# Side-chain changes in a minibinder against a YokE-like PH domain

The minibinder covers a surface of the Actinocatenispora YokE-like PH domain-containing protein where hydrophobic loop residues and a strand tryptophan lie among several arginines. All structures and binding outcomes described here come from computation, not experiment.

Target sequence: MDTFSLSLLPAAADAGLDTLTVSRHVPVFRRDVGRHDTTLAVAQCVDPNRFINAGLVLLLTRRRLVVTRQSRLFDRVRPLISADLTELAEIDWTPRDRIGLLDLRFAVDGDRHHLWVRAPHRQQLGHLVSVFGRTFAAGTDELAARRHAPGRNIPRQR

Starting binder sequence: SDDLDEDLDDDDPNIDDKKRALAKQIFAEMKEMIVMHFPLRGLDDSEGFKEAMEEANRLQAEIEAMIPQLTAEEFLDSLRAAAKRLQALAN

In the starting model, binder M30, M33, I34 and H37 of helix 1 and L86, Q87 and A90 of helix 3 surround target F51. The binder's acidic N-terminal loop runs past target R50, R69 and R72, while binder L40 reaches target R96, I99 and W116. Each variant is built on and compared with the working design, the best sequence up to that point.

## E6→F/M33→Q

If E6→F/M33→Q is applied, predicted binding drops sharply. In the binder loop, F6 contacts target L73 and F74 but gives up the glutamate's hydrogen bonds to the target backbone. Binder Q33 hydrogen-bonds to target N53 and keeps F51, but loses V46 and P48. A polar amide plausibly suits this hydrophobic patch less well than methionine.

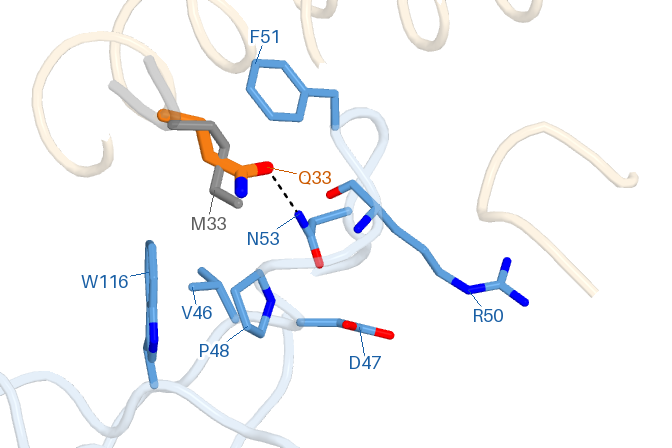
M33→Q near target V46, P48, F51 and N53, with the old side chain gray, the new one orange and target residues blue. In every panel, a dashed line is a polar contact in that particular model; the text follows the consensus of the predictions, so the two can differ.

## E6→F/Q25→E

Adding E6→F/Q25→E is predicted to leave binding about the same, and the pair is not kept. Binder F6 again loses the backbone hydrogen bonds, while E25 in helix 1 gains a salt bridge to target R72. This points toward M33→Q as the larger problem in the previous variant, although E25 could be masking a cost of F6.

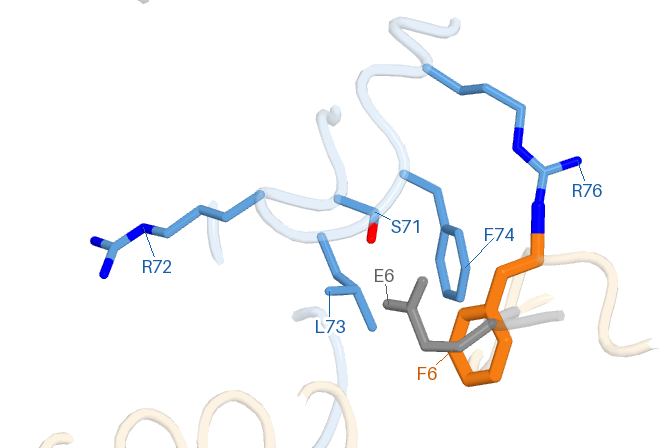
E6→F beside target R72, L73 and F74.

## L4→D/L40→F

Compared with the working design, L4→D/L40→F produces roughly equivalent modelled binding and is set aside. Binder D4 loses the leucine's contact with target I52, and F40 lies against target R98 instead of R96, I99 and W116. Neither leucine appears indispensable.

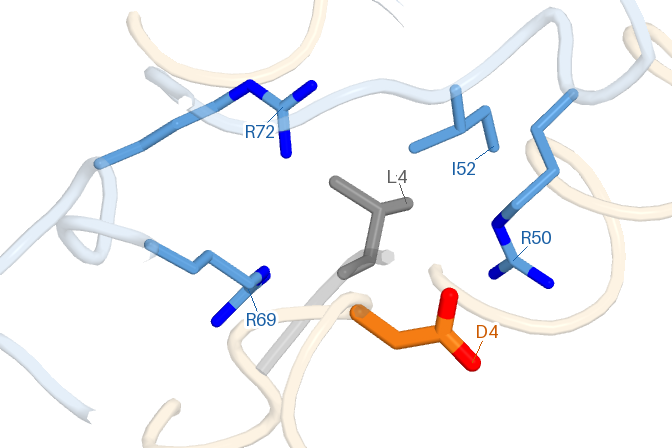
L4→D near target R50, I52 and R69.

## L4→Q/H37→M/P39→V/A90→K

For this variant, the computed strength of binding shrinks greatly. Binder M37 retains the histidine's packing partners but loses its hydrogen bond to the backbone of target P48, which binder K90 now engages. Binder Q4 leaves target I52, and V39 meets target I99. The histidine's bond may be hard to replace, but the four changes cannot be separated.

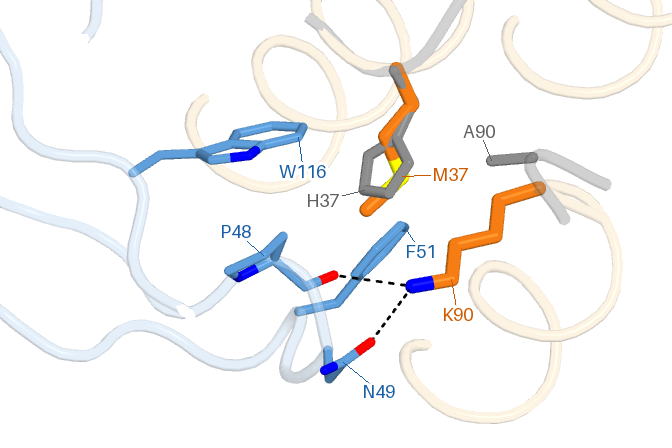
H37→M and A90→K around target P48, F51 and W116.

## A83→N/L86→A

If A83→N/L86→A is applied to helix 3, binding is expected to go down. Binder N83 touches target F51 as well as I52, whereas the short A86 hardly reaches F51. Thinner hydrophobic cover over the aromatic ring is a likely cost, and a polar asparagine may be poor compensation.

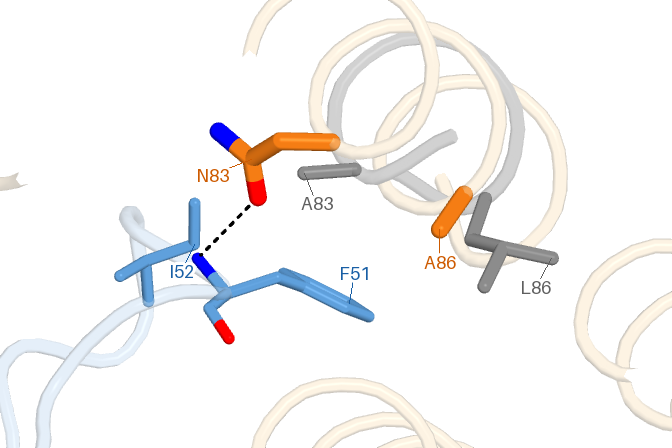
A83→N and L86→A beside target F51 and I52.

## E29→W/M33→F

Adding E29→W/M33→F makes predicted binding far weaker, and the complex cannot be modelled reliably. The changes remove the binder carboxylate that pairs with target R72 and the flexible methionine lying against target V46, P48 and F51. Two rigid aromatics may crowd this face of helix 1, but no dependable contacts are available to confirm it.

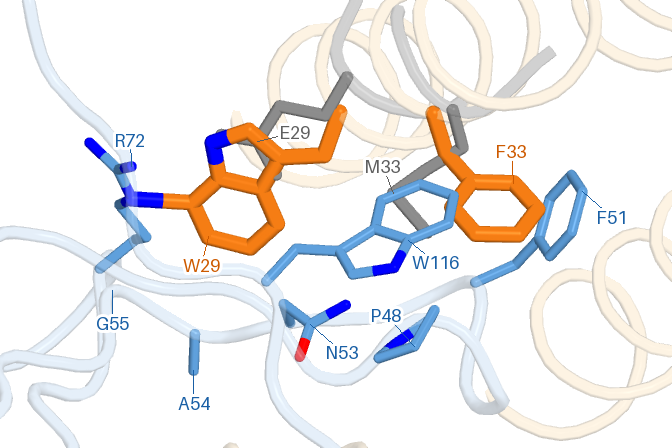
E29→W and M33→F with target P48, F51, N53 and R72.

## D7→S/E29→F/E32→R/M33→K

Relative to the working design, these changes produce much looser computed binding, again with an uncertain placement. Binder D7 only grazes target F74, but E29 and E32 pair with target R72 and R118. Removing both helix acids and introducing positive charges, one at the hydrophobic site of binder M33, probably conflicts with this arginine-rich surface.

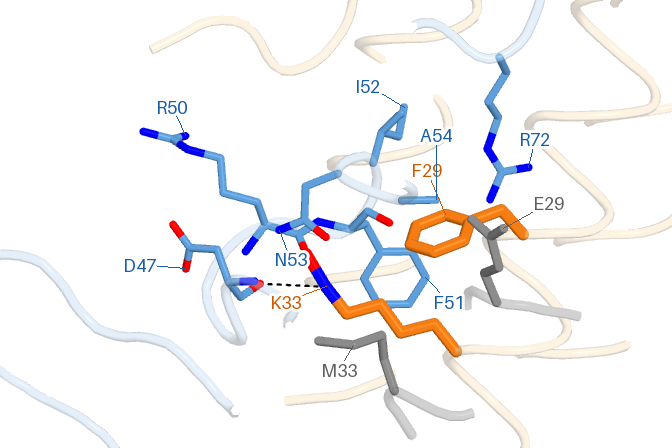
E29→F and M33→K with target F51, I52 and R72.

## E32→M/H37→D

For the E32→M/H37→D variant, predicted affinity falls steeply. Binder M32 touches target R118 but cannot form the salt bridge. Binder D37 loses target P48 and F51 and scarcely reaches W116. Aspartate offers neither a ring for packing nor a donor for a backbone carbonyl, so both changes may contribute.

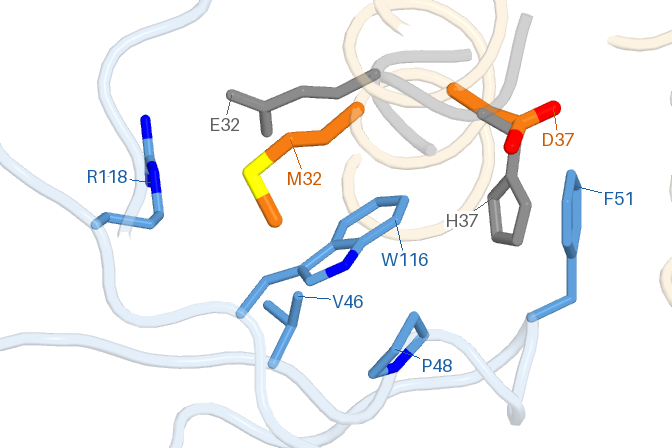
E32→M and H37→D near target P48, F51, W116 and R118.

## D2→E/L4→E/I26→T/Q87→S

If these changes are applied, modelled binding goes down. Binder E2 and E4 make little contact, and T26 keeps target I52 but loses R72. In helix 3, binder S87 still touches target F51 but lacks the glutamine's hydrogen bond to the N49 backbone, presumably because it is too short. Several small losses may be adding up.

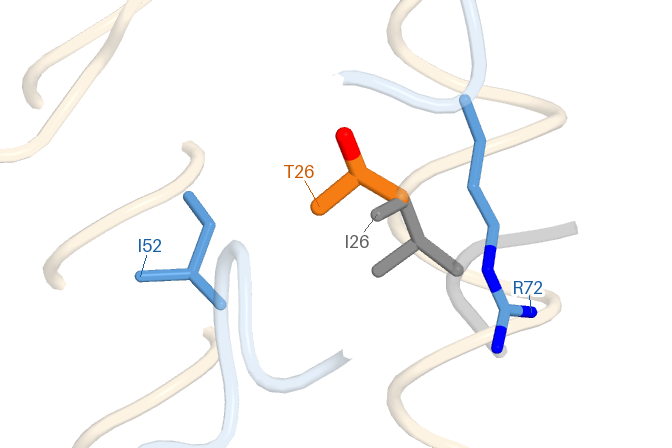
I26→T beside target I52 and R72.

## D5→E/L40→D

Adding D5→E/L40→D is expected to make binding tighter, and this variant replaces the starting sequence as the working design. Binder E5 moves a loop salt bridge from target R69 to R78. Binder D40 exchanges the leucine's packing for a salt bridge to target R98. An acid plausibly suits this end of helix 1, which faces both R96 and R98 of the target.

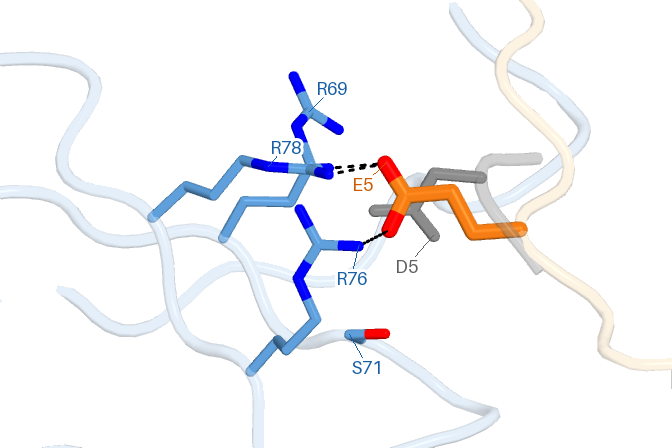
D5→E near target R69, R76 and R78.

## D3→L/E32→Q/M36→T/A90→I

Compared with the new working design, this set produces looser predicted binding. Binder L3 settles against target R50 and N53, T36 adds target I99, and I90 stays on target F51. However, neutral Q32 loses the salt bridge to target R118, binder D40 loses its bridge to R98, and binder H37 loses packing against P48 and F51. These losses seem to outweigh the gains.

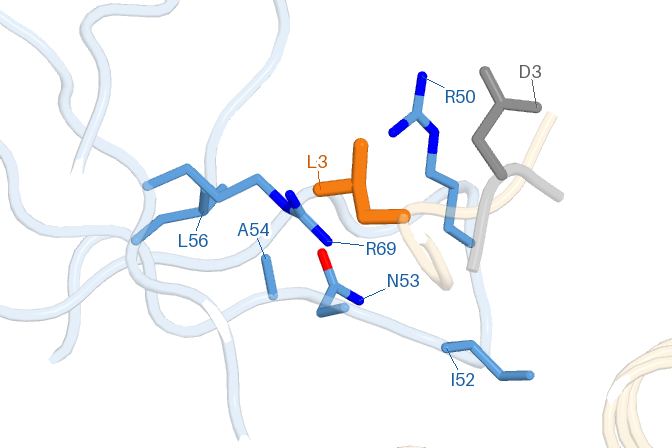
D3→L near target R50, N53 and R69, with the old binder superimposed on the new pose.

## A21→I/P39→K

For the A21→I/P39→K variant, the computed strength of binding grows, and both helix 1 changes are carried forward. Binder I21 just reaches target L73, while K39 keeps target I99 and adds R98. Binder D40 switches its salt bridge to target R96, and binder E6 and L22 regain contacts with target R72. Lysine beside arginine offers no obvious electrostatic benefit, so any contribution may come from its aliphatic chain or from removing a helical proline.

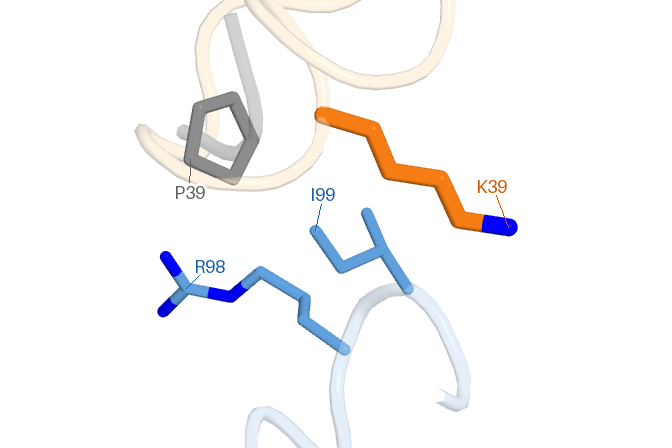
P39→K beside target R98 and I99.

## S1→D/D3→A/I26→V/M36→L

If these changes are applied, predicted binding goes up, and all four enter the working design. Binder D1 makes a backbone hydrogen bond with target R50. Binder A3 gives up a salt bridge to R50 but nestles against target I52, N53 and R69, with a backbone hydrogen bond to R72. In helix 1, V26 preserves the isoleucine's contacts and L36 spans target I99 and W116. Binder E29 also gains hydrogen bonds to the backbone of target N53 and A54. A closer overall fit is plausible, though no single change can be credited.

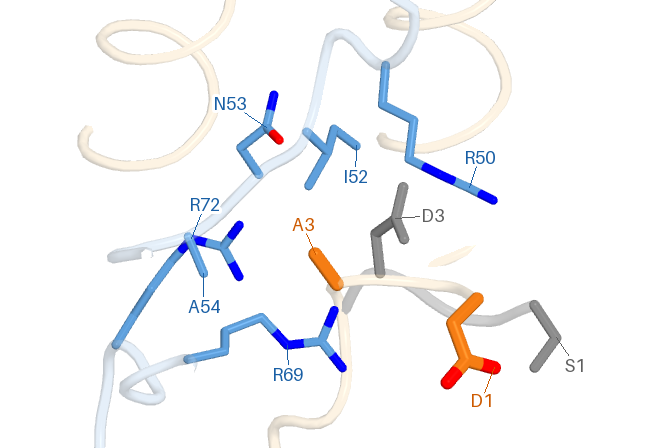
S1→D and D3→A near target R50, I52, N53, R69 and R72.

## K39→E/D40→E/A83→G/A90→I

Adding these changes makes modelled binding far weaker. Binder E39 and E40 form backbone hydrogen bonds with target R98, but neither forms a salt bridge, and the one to target R96 disappears. Binder G83 largely loses target I52 and may destabilize helix 3. Target F51 keeps its contact with position 90 but loses binder H37, as in the earlier variant containing I90, hinting that the larger residue disturbs packing around the ring.

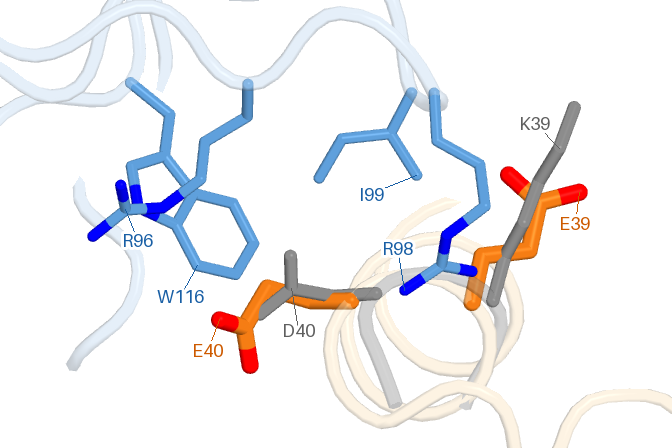
K39→E and D40→E near target R96, R98, I99 and W116.

## E6→F/D40→I

Against the working design, E6→F/D40→I produces looser computed binding. Binder F6 still touches target R72 and L73 but loses the salt bridge and hydrogen bond to R72. Binder I40 rests on target I99 and W116 without the bridge to R96. Hydrophobic contact apparently fails to repay the combined loss of charge pairing.

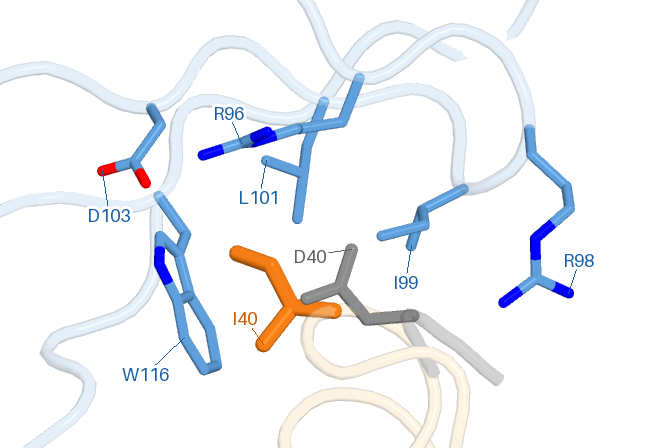
D40→I near target R96, I99 and W116.

## E29→V/G42→Y

For the E29→V/G42→Y variant, predicted binding strength shrinks markedly. Binder V29 touches target N53 but cannot reproduce the glutamate's salt bridge to R72 or its hydrogen bonds to the N53 and A54 backbone. Binder Y42, in the loop after helix 1, gains contact with target R98. Every variant lacking E29 fares much worse, which suggests an important role, although each carries other changes.

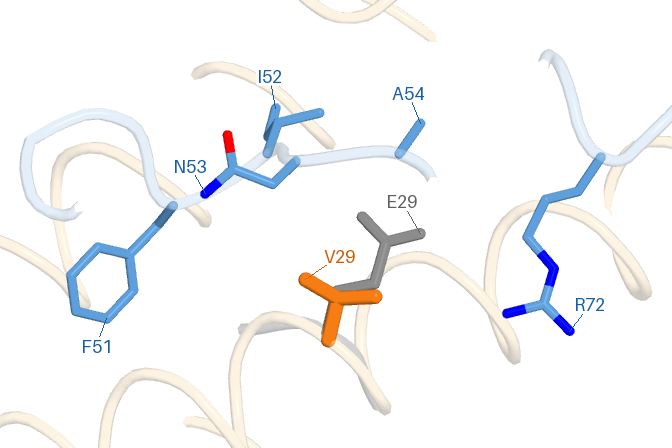
E29→V beside target N53, A54 and R72.

## D1→S/E5→D

If D1→S/E5→D is applied, binding is expected to stay roughly flat, so the working design is retained. Binder S1 loses the backbone hydrogen bond with target R50, while D5 pairs with both target R69 and R78. Both changes restore starting residues, suggesting that the earlier gains owe more to the changes that accompany S1→D and D5→E, including L40→D.

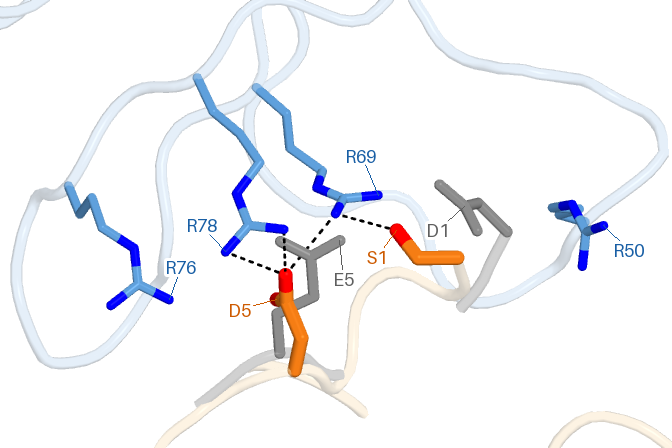
D1→S and E5→D near target R50, R69 and R78.

## The final design and what the target favors

The best design carries S1→D/D3→A/D5→E/A21→I/I26→V/M36→L/P39→K/L40→D. It is predicted to bind far better than the starting binder, and its interface is modelled with confidence.

Final binder sequence: DDALEEDLDDDDPNIDDKKRILAKQVFAEMKEMIVLHFKDRGLDDSEGFKEAMEEANRLQAEIEAMIPQLTAEEFLDSLRAAAKRLQALAN

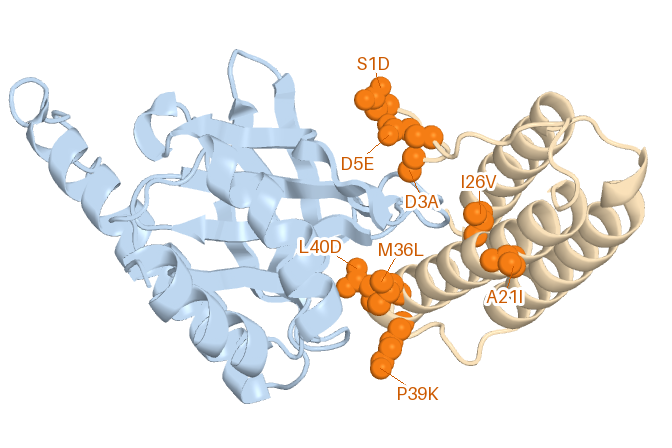
The final complex, with the target pale blue, the binder pale orange and side chains that differ from the start as orange spheres.

The predictions favor a largely hydrophobic cradle for target F51 and I52, built from binder V26, M30, M33, I34, A83, L86 and A90, with L36 extending it to target I99 and W116. At binder positions 37 and 87, they favor side chains that both pack and hydrogen-bond to the target backbone, as histidine and glutamine do.

Around this core, they favor acids placed to meet particular arginines: binder E29 and E6 with target R72, E32 with target R118, and D40 with target R96 or R98. Either acid appears to serve at binder position 5, and alanine at 3, isoleucine at 21 and lysine at 39 accompany predicted gains. Extra negative charge is not sufficient in itself.

Because the changes come in groups, these preferences remain inferences. The predictions argue most strongly against replacing binder E29, M33 or H37, and also against neutralizing or reversing E32, shortening L86 or Q87, and enlarging A90.